A lone histidine stands among the leucines, valine and tryptophan of one helix in the target, a G domain-containing protein from Bdelloidea. That helix, together with a second helix and nearby strands and loops, formed the site for a 68-residue minibinder.

Target sequence: MAATTQPLPMTGTNFAFFGITSCGKSTMLNQFLGKPVAATGAGETTTQIQRYDGSGFSLYDIPGKNDEISYFTMEYVAFWKGLTARLVLIMATIKEMTSVFRLLDAINLTYDIVVNKFDQHEEDERDQLKVQIREEINQFGLKGVENIWFVSSKHPQMFDDWLQMVHSLTGRPHKFNNMTRMNTIENNSRTSFFSESQTSTTVSTLAQDQNESEAI

Starting binder sequence: MSEPISNMTLEEAKQAVKEILAEEGYSASDEDLEALAKQLKKFKNLDKKQIFILLSIVANMLGIKLSN

Computed backbone of the complex, before any changes:
């Protein structure tokens, strides 16, 4: 089951971004990278996880909502567990990403909610949106919310949360994703019935090549 | 990291930022070093790897181009 899946052994600092195209995901990736390498306005026809390398970190662009079912395969569970952070981008309501929230909660992973394009709300509407998002989190029973950030990736200096978010992301530990942890086989008996049967060749490929797309 | 940037004077922080960038093959003007150092002094408990990653993203936010 997903709860027994071991994290993909990933080196370094790795952030994944979930979100539909209209939420400004590509603009946010480009802002982190400092250059226009992620396509903006791309439709949900993108079917592959795209990796972009920054200075000392990697970003993963997770395909939009039409591909959310593909996130349930065992190869992606290990990948999600191996990430340094998972960021779920929305604009106005957590209902935009319900399937992603349910999946991450079901496998007991934490994530940040990033309310992007916050500049497009009038100042008096912004306080209302903050209240609304927190009420929706409680109403929907989201369990893995670590942080909520209200930002504009197009105007990152406009809101203090951009710097707070980047500081939070860059300070997170990555201790559980090294190969030494995966190599505790000598400590685990071969009688551990539930962990060996879930490993696939695709998972092993992902562990070796963090610079490439997540193609099988 | 041996010394938190938040505890440094601005001039000490600018020198630390300059040295961190130089280790990665980058340089910046004195004005840009000051802007970067001011932002980094807001944060505590940074390790060396975190400081470089944070610096690169903060430079992008401020519109600073790091030279190499």
């Amino acid at each position: 089951m997903a709860a027994t899946t071991q994290p993909l052994p990933m080196t370094g600092t790795n952030f994944a971004f979930f979100g539909i195209t209209s939420c400004g995901k590509s603009t946010m990736l480009n802002q982190f990278l400092g250059k226009p390498v992620a396509a903006t306005g791309a439709g949900e026809t993108t079917t592959q996880i795209q990796r972009y390398d920054g200075s000392g970190f990697s970003l993963y662009d997770i395909p939009g909502k039409n591909d959310e079912i593909s996130y349930f395969t065992m190869e992606y569970v290990a990948f999600w567990k191996g990430l340094t952070a998972r960021l779920v981008l929305i604009m106005a309501t957590i209902k935009e990403m319900t399937s992603v929230f349910r999946l991450l909660d079901a496998i007991n992973l934490t994530y940040d909610i990033v309310v992007n394009k916050f500049d497009q709300h009038e100042e008096d509407e912004r306080d209302q949106l903050k209240v609304q998002i927190r009420e929706e989190i409680n109403q929907f029973g989201l369990k893995g919310v670590e942080n909520i950030w209200f930002v504009s990736s197009k105007h990152p200096q406009m809101f203090d949360d951009w710097l707070q978010m980047v500081h939070s992301l860059t300070g997170r530990p990555h201790k559980f994703n090294n190969m030494t942890r995966m190599n505790t086989i000598e400590n685990n008996s071969r009688t551990s019935f539930f962990s060996e049967s879930q490993t696939s060749t695709t998972v092993s490929t992902l562990a070796q090549d963090q610079n490439e797309s997540e193609a099988i | 990291m041996s010394e938190p940037i938040s505890n440094m004077t601005l001039e000490e922080a600018k020198q630390a930022v300059k040295e961190i960038l130089a280790e990665e093959g980058y340089s910046a003007s004195d004005e840009d070093l000051e802007a970067l150092a001011k932002q980094l002094k807001k944060f505590k408990n940074l390790d060396k790897k975190q400081i470089f990653i944070l610096l690169s993203i903060v430079a992008n936010m401020l519109g600073i181009k790091l030279s190499n």

All structures and binding effects described here were computed rather than measured, and they may be mistaken.

The binder's third helix lay across the site, with Q50 near target T170 at one end and M61 near target W162 at the other. Binder F43 reached from a loop to the histidine, target H167. Each variant was made from the best design so far, the incumbent, and replaced it only if predicted binding improved.

## Variant 1: M61A

Binder M61, here cut back to alanine, had touched target P156, Q157, W162 and L163. Predicted affinity fell sharply. Alanine reached only P156, and the backbone hydrogen bond to Q157 disappeared, suggesting that the long side chain had anchored this end of the helix.

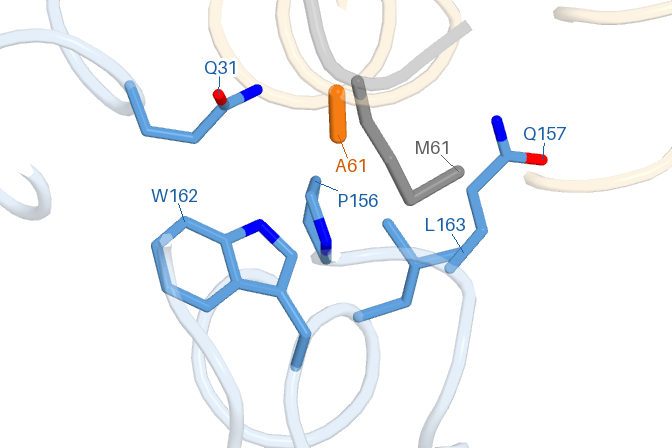
M61A, with the old side chain gray, the new one orange, and target residues including P156, Q157 and W162 blue. In every panel, a dashed line is a polar contact in that particular model; the description keeps to bonds found in a majority of the models.

## Variant 2: I57H

Histidine replaced binder I57, which lay midway along the interface against target F32, F57 and V166. The variant was a far poorer predicted binder. It could not be placed reliably on the target, but a polar ring probably suited this hydrophobic patch badly.

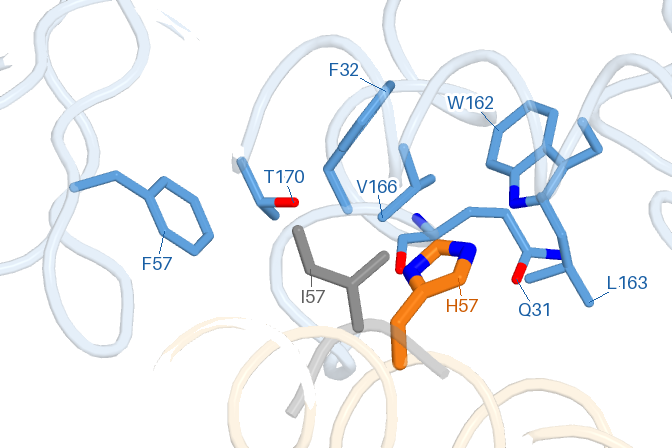
I57H with target F32, F57 and V166.

## Variant 3: S56T

Binder S56, in the third helix, grazed target S55 and F57 before becoming threonine. The predicted effect was positive, and S56T was carried forward. Threonine rested against target S55, perhaps because its extra methyl group closed a small gap.

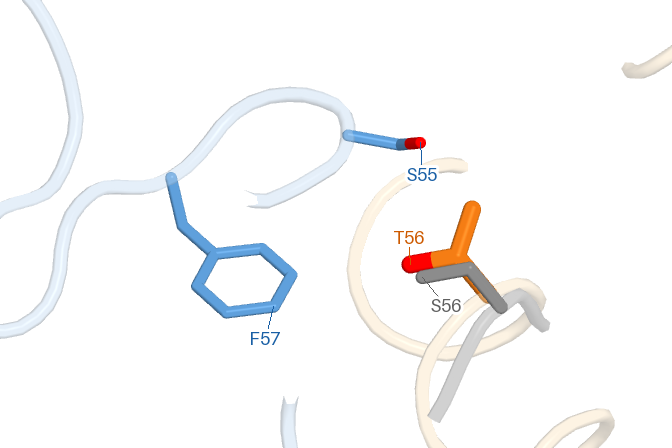
S56T beside target S55 and F57.

## Variant 4: F43L/I57T

Binder F43 had met target L163 and H167, while I57 covered target F32, F57 and V166. Predicted binding was greatly reduced. L43 kept both partners, but T57 retained only V166, and binder F52 and N60 also lost contacts. A smaller, polar residue on the hydrophobic patch was the likely cause, although neither change was isolated.

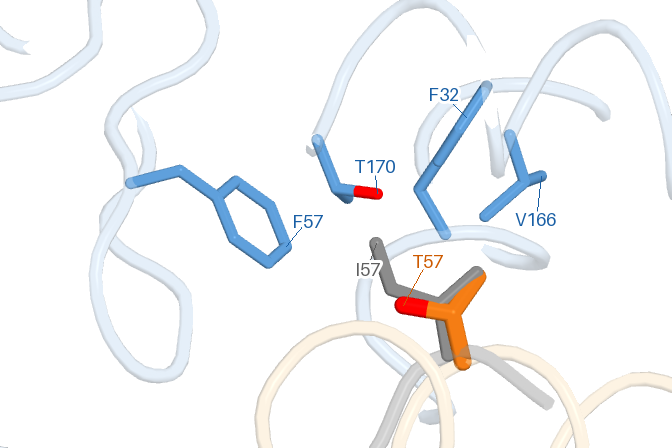
I57T with target F32, F57, V166 and T170.

## Variant 5: F43H/L54Y

These changes replaced binder F43, against target L163 and H167, and third-helix L54, against target V166 and T170. Predicted affinity fell. H43 hydrogen-bonded to target H167 but left L163, while Y54 added a contact with H167. Lost hydrophobic cover or the bulk of tyrosine may have outweighed the gains.

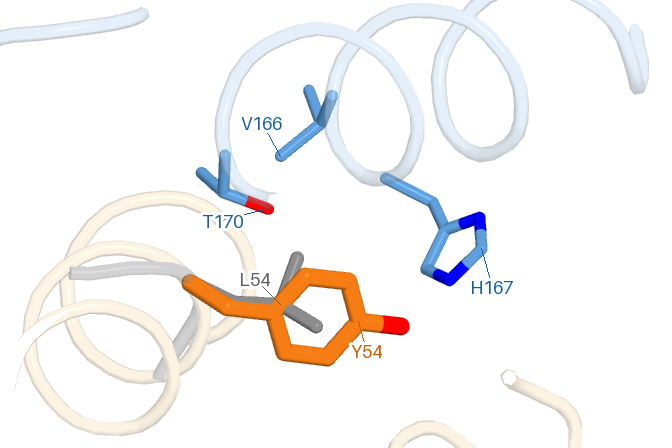
L54Y beside target V166, H167 and T170.

## Variant 6: T56Y

Tyrosine was substituted for binder T56, whose partner was target S55. Predicted binding was essentially unchanged, so threonine stayed. Y56 added target F57 and hydrogen-bonded to the backbone of target L33, but binder N60 lost its own bond there, so gain and loss may have cancelled.

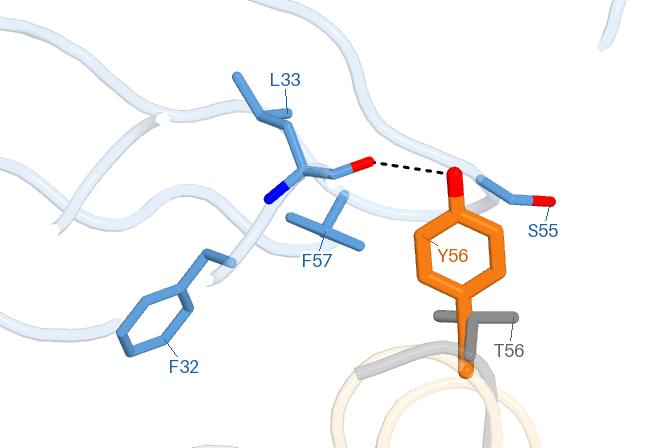
T56Y with target F32, L33, S55 and F57.

## Variant 7: L10I/F43L

Binder L10, in the first helix, had no lasting target contact, whereas F43 touched target L163 and H167. The pair gave a better predicted binder, which became the incumbent. I10 stayed off the interface, L43 kept both partners, and binder K42 now reached target L163. The smaller leucine may have let the loop settle closer, though a contribution from L10I could not be excluded. The result also pointed to I57T as the liability in variant 4.

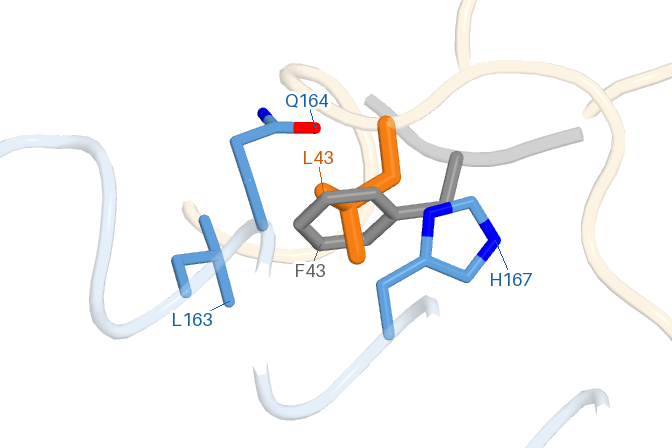
F43L beside target L163, Q164 and H167.

## Variant 8: L43M/L62T

Binder L43 leaned on target L163 and H167, and L62, in the third helix, only brushed target Q157. The predicted effect was strongly negative. Both replacements kept those contacts, although binder N60 lost its backbone hydrogen bond to target Q31. The contacts did little to explain so large a fall.

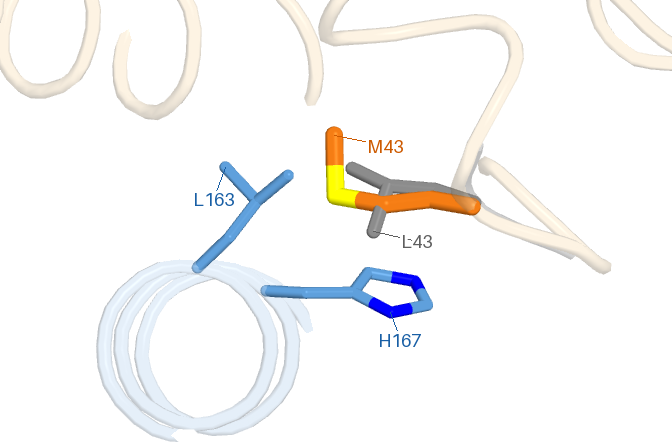
L43M with target L163 and H167, the old binder overlaid on the new pose.

## Variant 9: N7D/L46M

Of these two binder loop residues, N7 had no regular partner and L46 touched target H167. Predicted affinity rose, and both changes were kept. D7 made no lasting contact, and M46 stayed on the histidine. Binder Q50 gained a hydrogen bond to the backbone of target H167, while binder L54 left target T170. The flexible methionine may have allowed this adjustment, but its share was not tested separately.

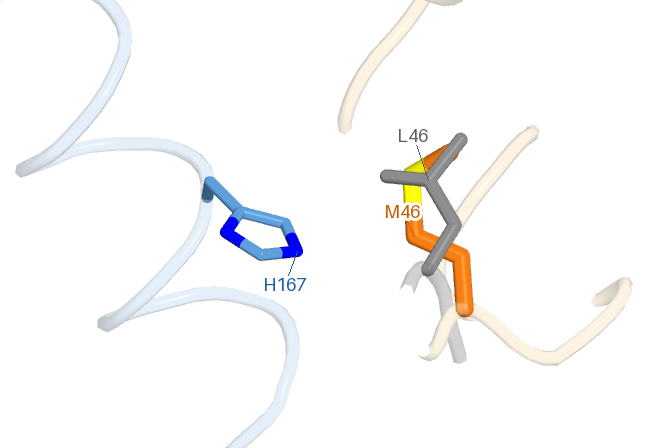
L46M beside target H167.

## Variant 10: M46K/L54F

Binder M46 and L54 both lay against target H167, with L54 also on target V166. Replacing them made a much poorer predicted binder. K46 lost steady contact, and although F54 spread onto target L163 and T170, hydrogen bonds from binder Q50 to target H167 and binder N60 to target Q31 vanished. As with tyrosine earlier, a large ring at position 54 may have shifted the helix; the new charge could also have contributed.

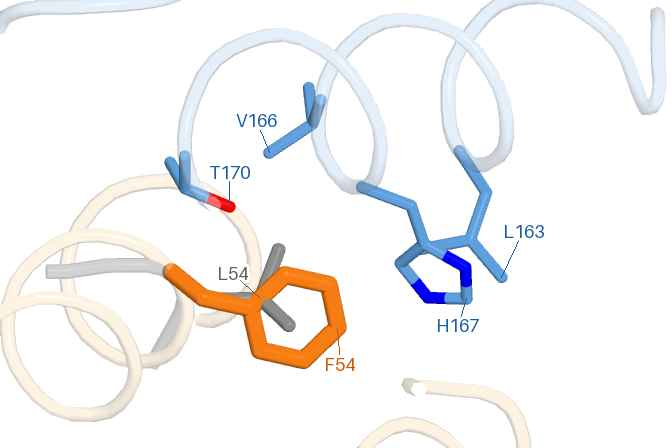
L54F with target L163, V166, H167 and T170.

## Variant 11: Y26F

This change removed the hydroxyl from binder Y26, a loop residue that skimmed target S55. The predicted effect was neutral, and the incumbent stood. F26 had no consistent partner, so the original contact had probably mattered little.

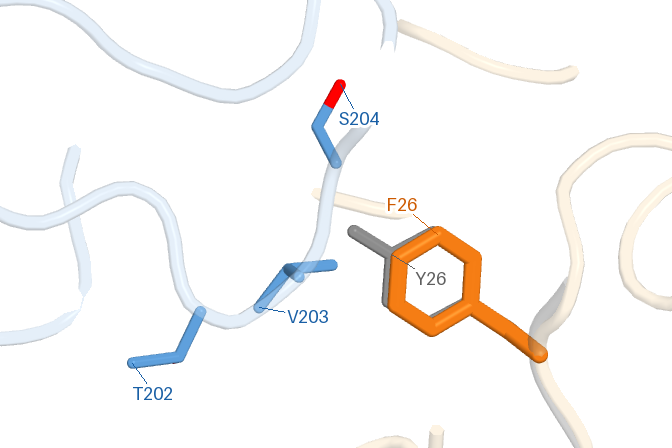
Y26F with target T202, V203 and S204, the old binder overlaid on the new pose.

## Variant 12: L54A/I57V

Two binder side chains were shortened: L54, on target V166 and H167, and I57, on target F32, F57 and V166. Predicted binding was reduced. V57 kept its partners, but A54 scarcely reached the target, and binder Q50 shifted a hydrogen bond from the backbone of target H167 to that of T170. Looser hydrophobic packing at either position could have been responsible.

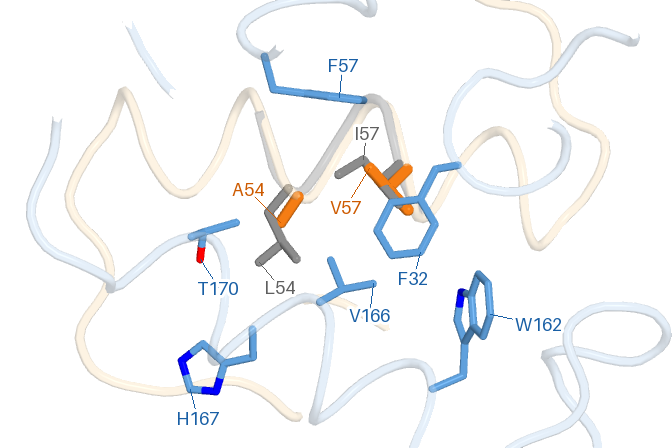
L54A/I57V with target residues including F32, F57, V166 and H167.

## Variant 13: K44N/Q50K

Binder loop residue K44 bonded through its backbone to target H167, while Q50 hydrogen-bonded to target H167 and T170 and touched G171. The predicted effect was negative. N44 preserved the backbone bond, but K50 made only glancing contacts. Lysine probably could not replace an amide that both donates and accepts hydrogen bonds.

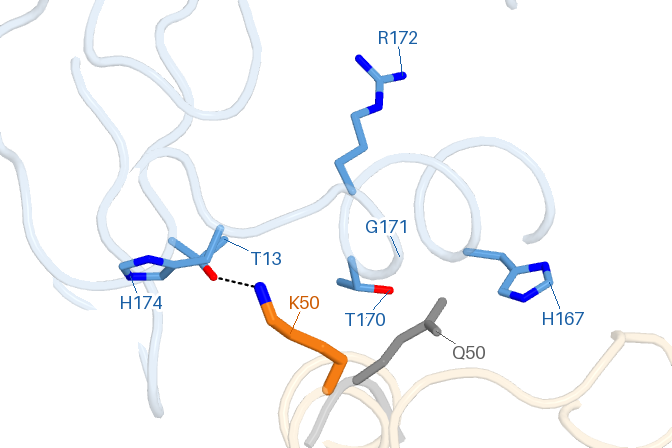
Q50K with target residues including H167, T170 and G171.

## Variant 14: N60M/K65S

Binder N60 hydrogen-bonded to target Q31, F32 and L33 and lay against G34, which binder loop residue K65 just grazed. Predicted affinity dropped steeply. M60 kept G34 and its own backbone bond to Q31 but lost the bonds to the F32 and L33 backbone, and S65 had no steady partner. Loss of the asparagine amide seemed the likelier cause.

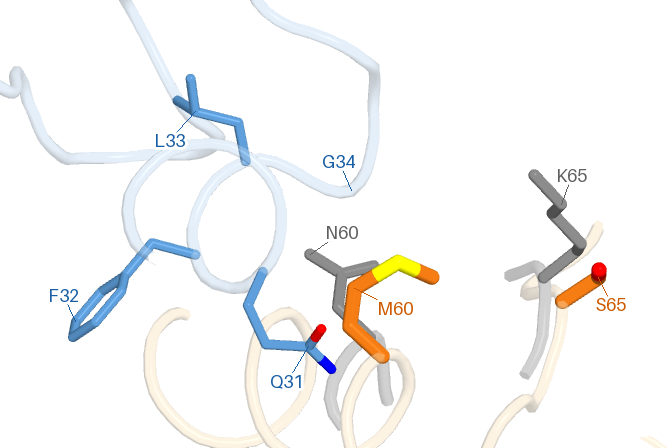
N60M/K65S beside target Q31, F32, L33 and G34.

## Variant 15: L43S

Serine took the place of binder L43, which covered target L163 and H167. The result was a poorer predicted binder. S43 hardly reached H167, and despite new contacts nearby, binder K42, K44 and M46 all lost their former ones. Leucine had apparently helped to position the whole loop.

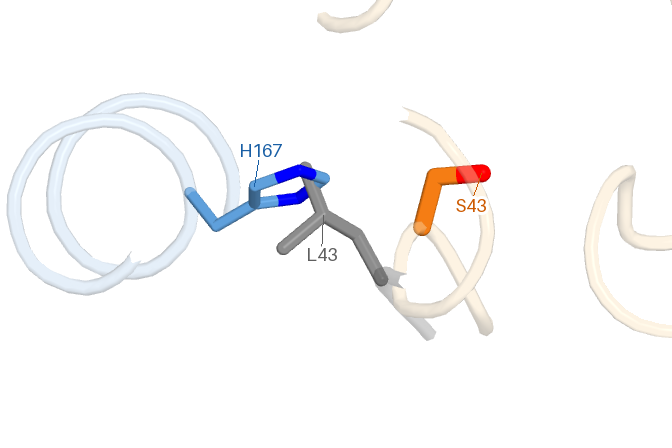
L43S with target H167, the old binder overlaid on the new pose.

## Variant 16: T56H

Binder T56, still resting on target S55, was changed to histidine. Predicted binding stayed about level, and threonine was retained. H56 met the same partner, suggesting that this position had room for larger residues but gained little from them.

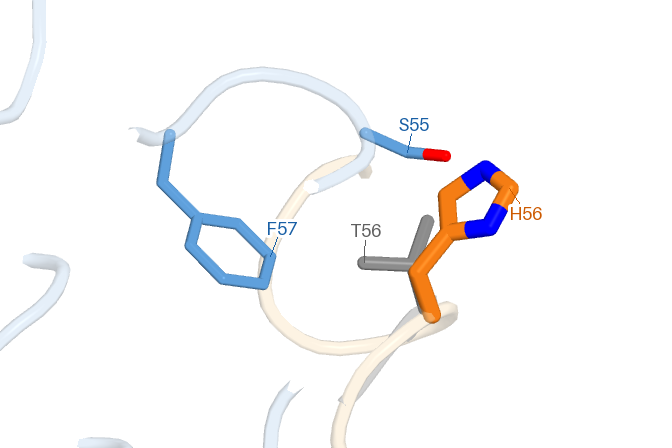
T56H beside target S55 and F57.

## Variant 17: Q39K/M61L

Binder Q39, in the second helix, lightly touched target L163, while M61 lay against target P156, Q157 and W162. Predicted binding was severely reduced. K39 contacted L163 and hydrogen-bonded to Q157, and L61 kept methionine's neighbours, but the binder's backbone bonds from position 61 to target Q157 and from N60 to target Q31 were lost. Branched leucine may have fitted less well than methionine, although Q39K could have shared the blame.

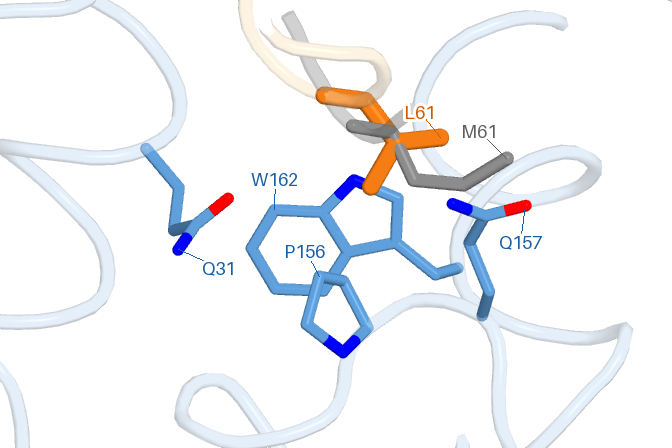
M61L with target Q31, P156, Q157 and W162.

The best design was variant 9, carrying N7D/L10I/F43L/L46M/S56T. It was a far better predicted binder than the starting design, and its interface was modelled with confidence.

Final binder sequence: MSEPISDMTIEEAKQAVKEILAEEGYSASDEDLEALAKQLKKLKNMDKKQIFILLTIVANMLGIKLSN

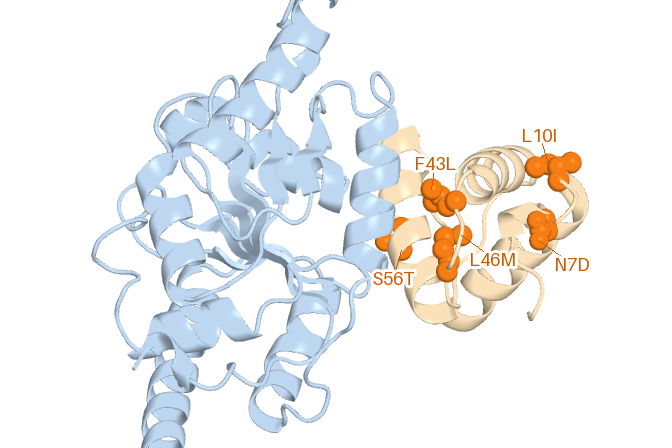
The final complex, with the target pale blue, the binder pale orange, and side chains that differ from the start as orange spheres.

Against this target, the predictions favored a helix with a hydrophobic, non-aromatic central stripe: binder L54 on target V166 and H167, I57 on target F32, F57 and V166, and M61 on target P156, Q157 and W162. They also favored amides at binder positions 50 and 60, which hydrogen-bonded to the target backbone at opposite ends of the site, and a loop presenting L43 and M46 to target H167. At binder position 56, threonine was preferred to serine, and tyrosine or histidine did about as well.

The changes to avoid on the clearest predicted evidence were alanine at binder position 61, histidine at 57 and serine at 43. Paired changes also argued against aromatic rings or alanine at 54, threonine at 57, leucine at 61, and the loss of either amide.